# Antibody Fv variants against a HicA-like toxin

A glutamine ends the chain of the target, the HicA-like toxin of a HicAB toxin-antitoxin system. It lay at a site of loops and helices against which a series of Fv variants was ranked. Every structure and binding outcome described here was predicted by computation, not measured.

Target sequence: MSKFEKLLLKVLSGKSDKNLSISDLKTLLTQLGFQDRGGAGSHTIYKRDEIPEMINIQSTKDGKAKPYQVKQIREIIIYYKLSKQ

Starting Fv: VH: EVQLVESGGGLVQPGGSLRLSCAASGFTIIVYYMNWVRQAPGKGLEWVGEIFKVGTIRTTHYAESVKGRFTISRDDSKNSLYLQMNSLKTEDTAVYYCARLGTITTITGGKIHNEGPWGQGTTVTVSS VL: DIVMTQTPLSLSVTPGQPASISCKSSQSVLLGKSNNRLNWVLQKPGQSPQRLIYEASNRASGVPDRFSGSGSGTDFTLKISRVEAEDVGVYYCMQTLEGNTFGQGTKLEIK

This is the structural model for those sequences.
């Protein structure tokens, strides 16, 4: 199982939302075709032209993603069928 | 190397049953929509169905022409996809492919890669 | 099922000339505001199919820029600006919104 597949499985399963790093989420978003559009302060905006929703990643002290961010990313992957294109 | 290998095709009489297998290697089927597609001799591609099961997500869709007769399943421990075909008809005669359709885009170096392998196919002949 | 209708079903084209294939769906394949779940696939003789265009207008990796896709909702077009001998095969549109249904295919031959 590739690193991409491991990350995707963790997000889709919903069993690892408290144990995902911000670095891993950024890597996953880039691999799903989202582009880093910069941001203000602790925030980084990810966008993909064919997808109107933006994804906001906020940095944290421990480097872990907030569970609500993981859930939002999972919902976008599911809604737009990003596991299939 | 990413590969899909179909097996289990053969000759069967109308009304019979047959089970096709698809072994995946080089990737895990768990995170992808996996599909069966068929091509009758001299005809175009016809989608048969898809399966996607991760966490609480449970999606199985079938073409109307096979609904109620065909069942797609998978065995995650064997990284394998199956097609159970019942009540077979002569119009089910085709080469059957397993495929990763609508591939998740894999980005390497900022480029999108087409990673949707198709198997070589297995032939099913339904004839009296 | 979403029915995909392609026109023409056959093309015979002189090398270097353009080609255009139309695909119409029985219902919109637009997901959300702007995501068209429509792919174009080429099956070359003796080969497994390969993806050319995804999400209506994006070229898959390794696909030459002479291939372009356009359209939205129910009406889609694949264009080849200059047909080459290697382009022979059967072209399919495929919706990916609900399942993955194919058009009838368009056979491209060199004249």
């Amino acid at each position: 199982m590739s690193k991409f597949e491991k990350l995707l499985l963790k997000v889709l399963s919903g069993k690892s939302d408290k144990n995902l790093s911000i670095s891993d989420l950024k890597t996953l978003l880039t691999q799903l075709g989202f582009q880093d559009r910069g941001g203000a302060g602790s925030h980084t905006i990810y966008k993909r032209d064919e997808i109107p929703e933006m994804i906001n990643i906020q940095s944290t002290k421990d480097g872990k993603a907030k569970p609500y961010q993981v859930k939002q990313i999972r919902e976008i992957i599911i809604y737009y069928k990003l596991s299939k294109q | 190397e990413v590969q899909l290998v179909e097996s289990g095709g053969g000759l069967v009489q109308p009304g019979g049953s047959l089970r096709l297998s698809c072994a995946a290697s080089g990737f895990t089927i768990i995170v992808y929509y996996m599909n069966w597609v068929r091509q009758a001799p001299g005809k175009g591609l016809e989608w048969v169905g898809e399966i996607f099961k991760v966490g609480t997500i449970r999606t199985t869709h079938y073409a109307e022409s096979v609904k109620g007769r065909f069942t797609i399943s998978r065995d995650d421990s064997k990284n394998s996809l199956y097609l159970q075909m019942n009540s077979l008809k002569t119009e089910d005669t085709a080469v059957y492919y397993c495929a990763r359709l609508g591939t998740i885009t894999t980005i390497t170096g900022g480029k999108i890669h087409n990673e949707g392998p198709w198997g070589q196919g297995t032939t099913v002949t339904v004839s009296s | 099922d979403i029915v995909m209708t392609q026109t023409p079903l056959s093309l015979s084209v002189t090398p270097g000339q353009p080609a255009s294939i139309s695909c119409k769906s029985s219902q919109s394949v637009l997901l959300g505001k702007s995501n068209n779940r429509l792919n174009w696939v080429l099956q070359k003789p003796g080969q497994s199919p390969q993806r050319l265009i995804y999400e209506a207008s994006n070229r898959a990796s390794g696909v030459p820029d002479r291939f372009s896709g356009s359209g939205s909702g129910t009406d889609f077009t694949l264009k080849i600006s200059r047909v080459e001998a290697e382009d022979v095969g059967v072209y399919y549109c495929m919706q990916t919104l609900e399942g993955n249904t194919f058009g009838q295919g368009t056979k491209l031959e060199i004249k």

Each variant was made from, and compared with, the best design so far, called the baseline. Binder residues are marked VH or VL and numbered sequentially along each chain; unmarked residues belong to the target.

## CDR-H1, CDR-H2 and the VL loops

VH Y32R was predicted to weaken binding. It exchanged an aromatic ring in CDR-H1 for a flexible, positive side chain. Neither this variant nor the starting Fv could be placed reliably on the toxin, so no contacts explained the result.

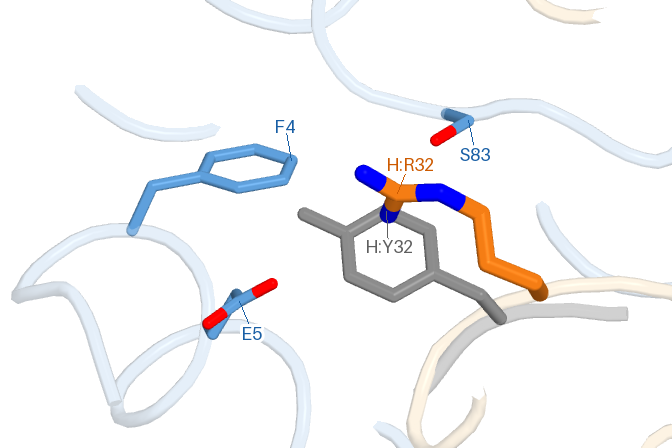
VH Y32R is shown near Phe4, Glu5 and Ser83, with the old side chain gray, the new one orange and target residues blue. Each close-up shows one of several predicted models, with close polar atoms joined by dashes; the text counts only contacts that most of the models share.

Combining VH F52N with VL R37Y also weakened predicted binding. CDR-H2 lost an aromatic ring and CDR-L1 a positive charge, but the binding geometry remained uncertain and the two effects could not be separated.

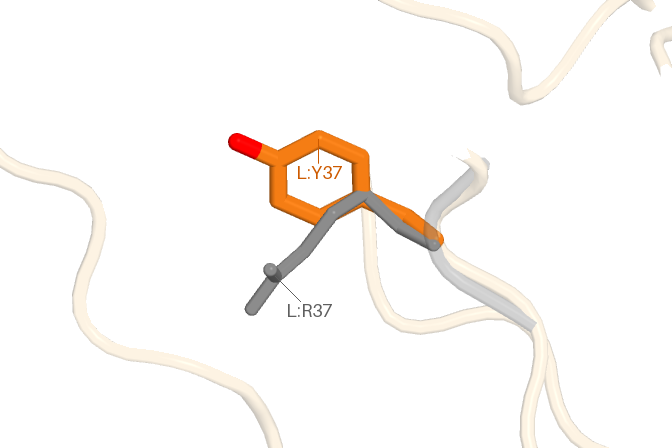
VL R37Y is shown with the old binder laid onto the new pose and no target residue close enough to draw.

VL L31I was predicted to weaken binding as well. It only moved a branch point within a hydrophobic CDR-L1 side chain, and without a dependable complex the cause stayed unknown.

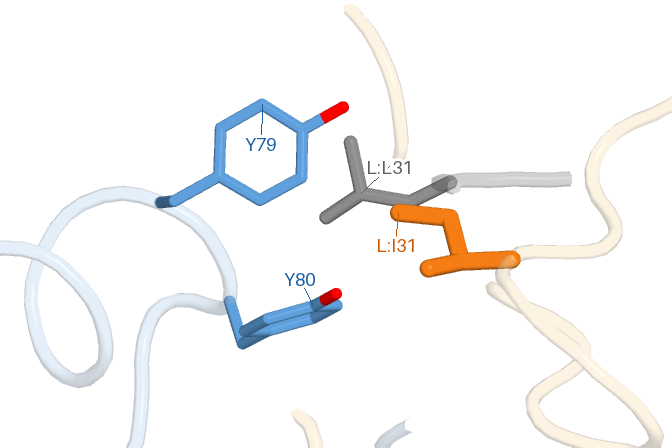
VL L31I is shown beside target Tyr79 and Tyr80.

With VL L31F and VL G99L together, modelled binding weakened. The substitutions added bulk to CDR-L1 and CDR-L3 without settling the Fv on the toxin, and the starting design remained the baseline.

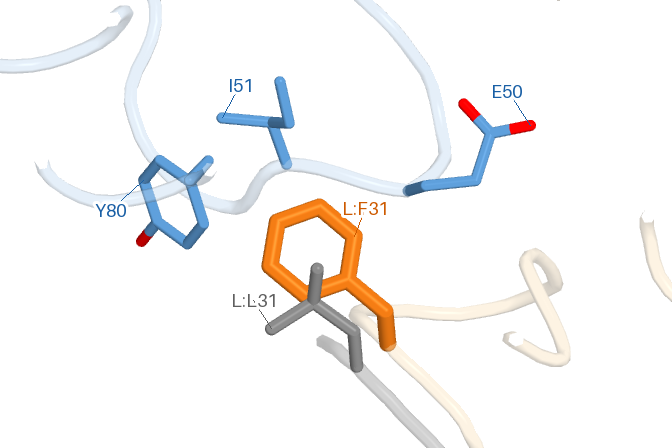
VL L31F is shown near target Glu50, Ile51 and Tyr80, with the old binder laid onto the new pose.

## CDR-H3 and the surrounding loops

VH T103G was predicted to strengthen binding greatly and became the baseline. The complex was now well defined, with a backbone-to-backbone hydrogen bond between VH Gly103 in CDR-H3 and the terminal Gln85. Removing the branched side chain probably gave the loop the room or flexibility to approach the toxin's tail.

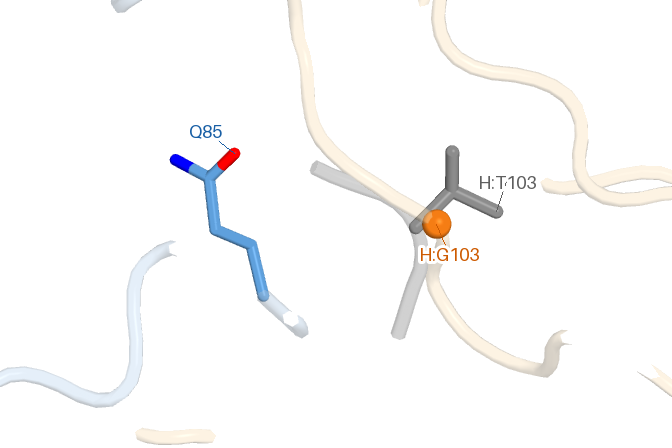
VH T103G is shown beside target Gln85.

VL G32A sharply weakened predicted binding. The CDR-L1 glycine had only grazed Tyr79, whereas alanine rested against Tyr80. VL Arg51 gained contact with Gln85, but VL Ser34 lost its hydrogen bond to the Glu50 backbone, suggesting that even a methyl group disturbed the loop.

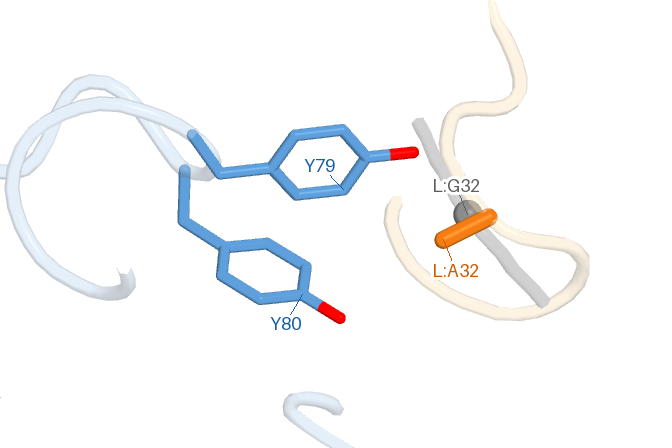
VL G32A is shown with target Tyr79 and Tyr80.

For VH G103L, the prediction was much weaker binding. Glycine had bonded to the Gln85 backbone; with leucine, the Fv no longer had a reliable placement. Because threonine had behaved similarly, this position appeared to have little tolerance for a side chain.

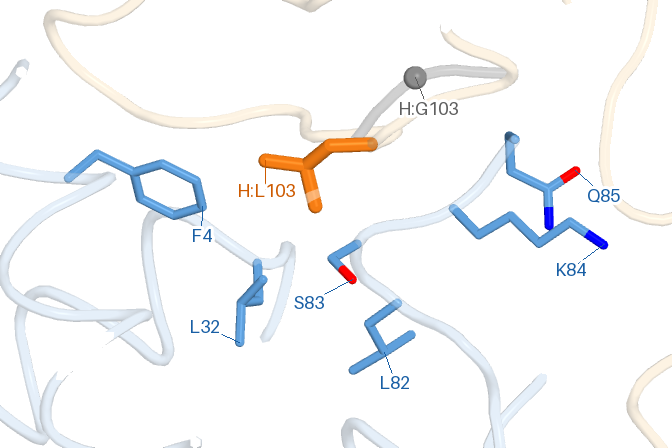
VH G103L is shown among target Phe4, Leu32, Leu82, Ser83, Lys84 and Gln85.

VH V31I left predicted binding about unchanged and was not kept. Both CDR-H1 residues lay against helical Glu5, Leu8 and Leu9 and bonded to Ser83 through their backbone, while isoleucine also reached Leu12. Gains elsewhere, including a backbone bond from VL Lys33 to Glu50, may have been offset by losses such as the hydrogen bond from VH Tyr32 to Glu5.

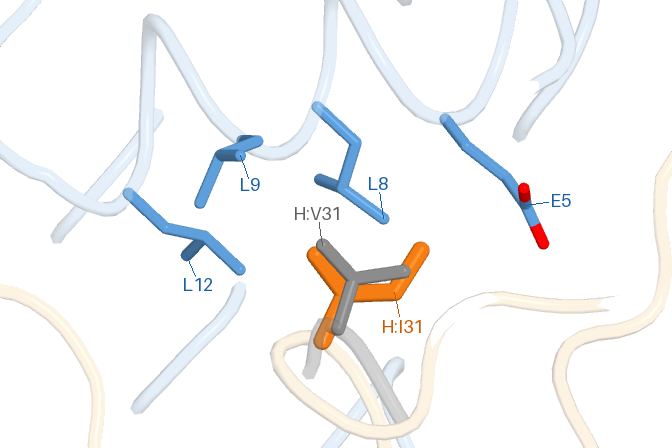
VH V31I is shown against target Glu5, Leu8, Leu9 and Leu12.

The pair VH T106V and VL G99K was predicted to weaken binding substantially. In CDR-H3, threonine had contacted Gln31, whereas the nonpolar valine met Phe4. In CDR-L3, glycine's backbone hydrogen bond to Lys84 gave way to a glancing contact between two lysines. VL Asn35 also lost its bond to the Glu50 backbone. These lost bonds may have mattered, but neither substitution was tested alone.

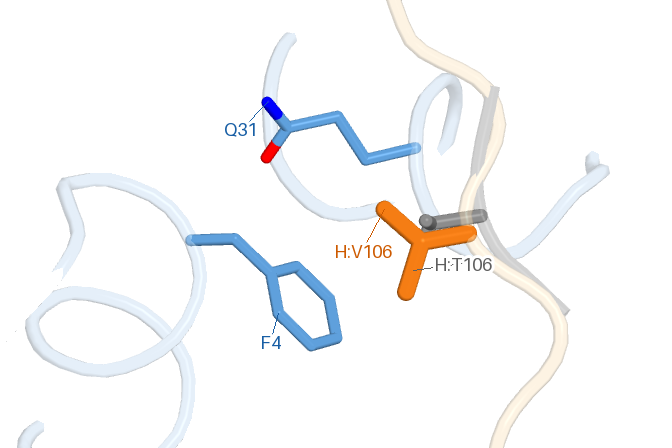
VH T106V is shown with target Phe4 and Gln31.

VL L97K markedly weakened modelled binding. The CDR-L3 leucine had just brushed Lys81, and the new lysine bonded to it through its backbone. That apparent gain did not explain the result, although added positive charge near a lysine-rich tail may have been unfavorable.

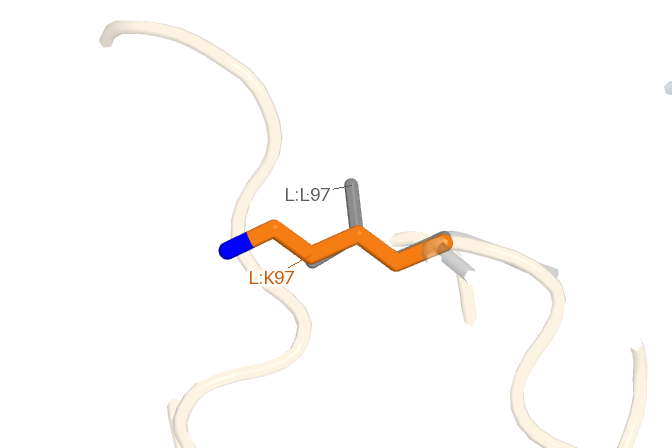
VL L97K is shown with no target residue near enough to draw.

## CDR-L1 and the Tyr80 region

VL N35M was predicted to strengthen binding and was carried forward. Asparagine had touched Glu50 and Tyr80 and hydrogen-bonded to the Glu50 backbone. Methionine instead settled against Ile51 and Tyr80, a hydrophobic surface that plausibly suited its flexible, nonpolar chain. New backbone bonds in CDR-H3, from VH Thr105 to Gly33 and VH Ile107 to Thr30, may also have contributed.

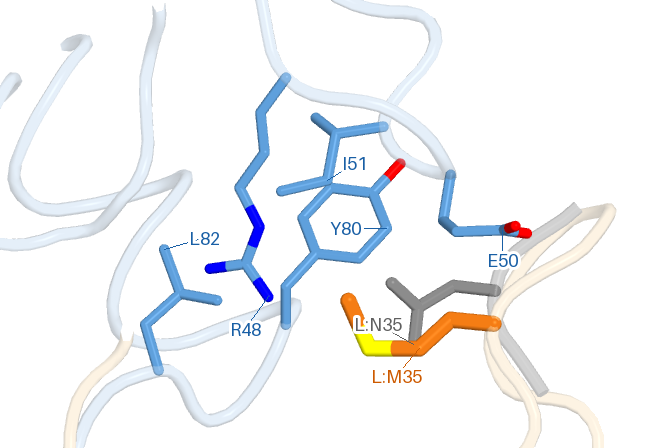
VL N35M is shown among target Arg48, Glu50, Ile51, Tyr80 and Leu82.

With VL R37Q, predicted binding became far weaker. Arginine had hydrogen-bonded to the backbones of Tyr80, Lys81 and Lys84, while the shorter, neutral glutamine scarcely reached Gln85. Both new CDR-H3 backbone bonds disappeared too. Arginine's reach and multiple hydrogen-bond donors seemed important for holding this stretch of the toxin.

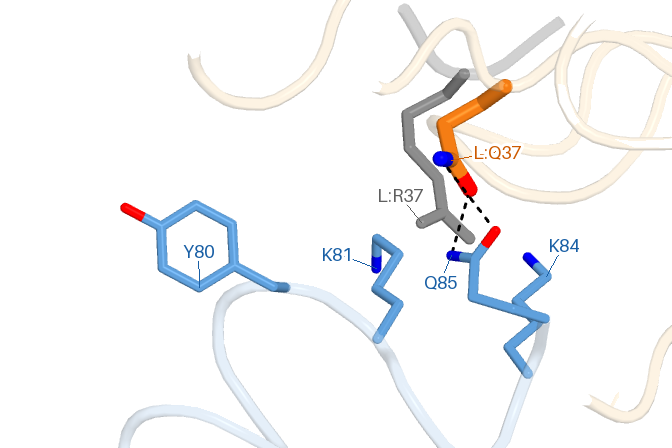
VL R37Q is shown with target Tyr80, Lys81, Lys84 and Gln85.

## The toxin's tail and its flanks

VH G102I was predicted to weaken binding severely. The CDR-H3 glycine had lightly touched Lys84 and Gln85, and isoleucine pressed against both. However, hydrogen bonds from VH Thr105 to Gly33 and from VL Asn39 to the Gln85 backbone were lost, suggesting that the bulk displaced neighboring interactions.

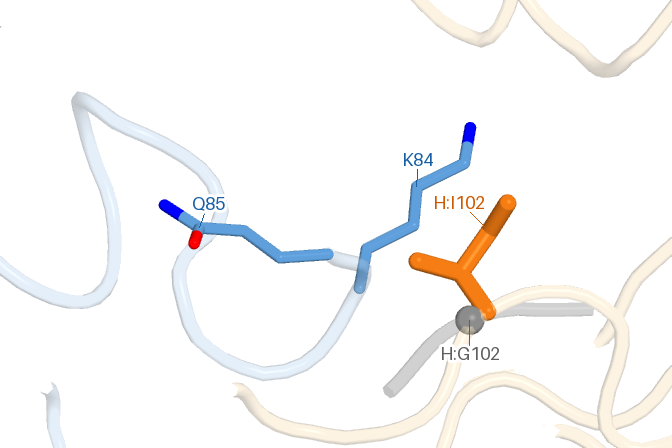
VH G102I is shown beside target Lys84 and Gln85.

VH G102Y likewise gave much weaker computed binding. Tyrosine made fuller contact with Lys84 and Gln85 than glycine had, but CDR-H3 lost its backbone bonds to Thr30 and Gly33, and VH Ile104 left Leu32. Aliphatic and aromatic bulk both appeared to distort this loop.

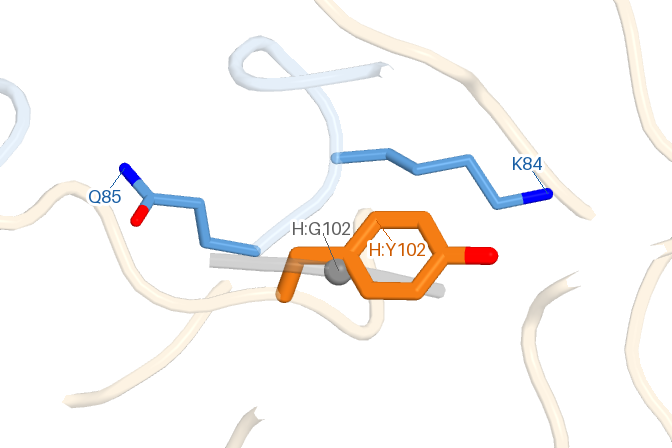
VH G102Y is shown beside target Lys84 and Gln85.

Together, VL G32F and VL E55N were predicted to weaken binding greatly. Phenylalanine covered Pro52, Tyr79 and Tyr80 where glycine had skimmed Tyr79, while the neutral asparagine in CDR-L2 gave up glutamate's salt bridge to Arg48. VL Ser34 lost its bond to Glu50, as it had with VL G32A. Loop disturbance, charge loss or both could have been responsible.

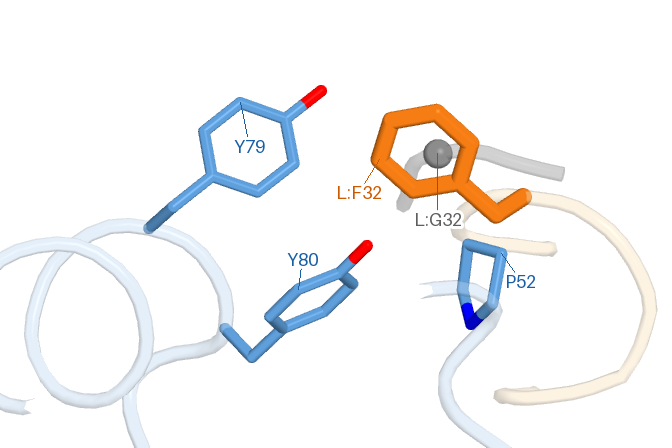
VL G32F is shown with target Pro52, Tyr79 and Tyr80.

VH I107T with VH G116S strengthened predicted binding, and both entered the baseline. Isoleucine had lain against Thr30, Phe34 and Gln35, with a backbone bond to Thr30. Threonine used its hydroxyl to bond to the Thr30 backbone and paired its own backbone with that of Gln31. Nearby, VH Thr106 gained contact with Phe4 and VH Thr108 with Gln31, while VH Thr105 lost its bond to Gly33. VH position 116 made no consistent target contact before or after, but an indirect effect was possible, so the gain belonged to the pair.

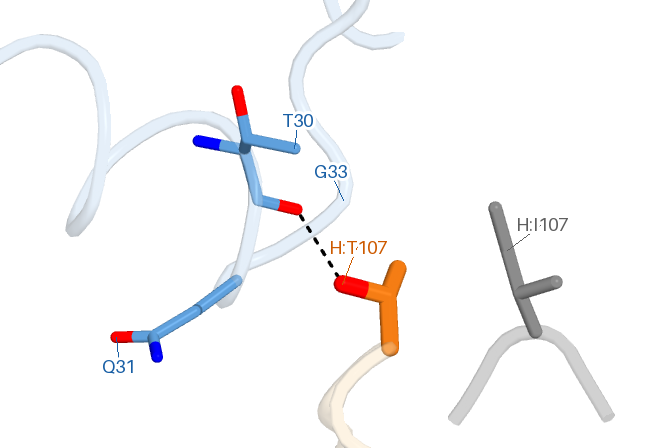
VH I107T is shown near target Thr30, Gln31 and Gly33, with the old binder laid onto the new pose.

## The whole interface

The best design carried VH T103G, VH I107T, VH G116S and VL N35M. It had a confidently modelled interface and was predicted to bind far more strongly than the starting Fv.

Final Fv: VH: EVQLVESGGGLVQPGGSLRLSCAASGFTIIVYYMNWVRQAPGKGLEWVGEIFKVGTIRTTHYAESVKGRFTISRDDSKNSLYLQMNSLKTEDTAVYYCARLGGITTTTGGKIHNESPWGQGTTVTVSS VL: DIVMTQTPLSLSVTPGQPASISCKSSQSVLLGKSMNRLNWVLQKPGQSPQRLIYEASNRASGVPDRFSGSGSGTDFTLKISRVEAEDVGVYYCMQTLEGNTFGQGTKLEIK

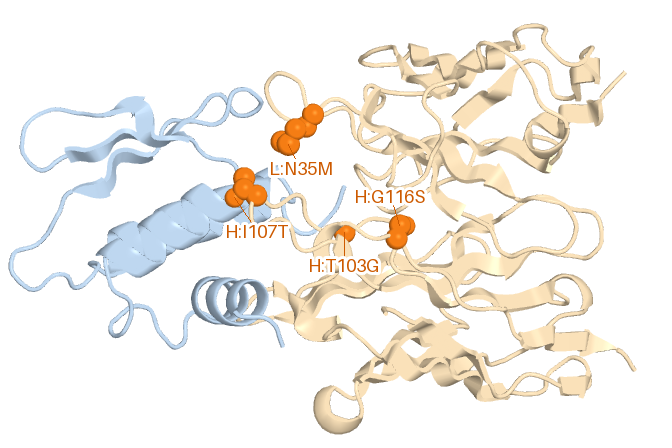
The final complex is shown with the target pale blue, the binder pale orange and side chains that differ from the start as orange spheres.

The predictions favored a binder that surrounded the toxin's tail with polar partners. VL Arg37 held the backbones of Tyr80, Lys81 and Lys84, and VH Glu50 formed a salt bridge with Lys84. VH Gly103, VH Thr105, VH Asn114, VL Arg51 and VL Thr96 hydrogen-bonded to Gln85. Of these, only VL position 37 and VH position 103 were varied, favoring arginine and glycine respectively.

On the flanks, the models preferred hydrophobic methionine at VL position 35, beside Tyr80 and Leu82, and accepted valine or isoleucine at VH position 31, against Leu8 and Leu9. Threonine at VH position 107 suited the Thr30 backbone, at least alongside VH Ser116.

The predictions argued against lysine at VL position 97, shortening VL Arg37 to glutamine, and enlarging VH Gly102, VH Gly103 or VL Gly32. Where replacing one of these glycines added contact, hydrogen bonds elsewhere were lost and predicted binding fell.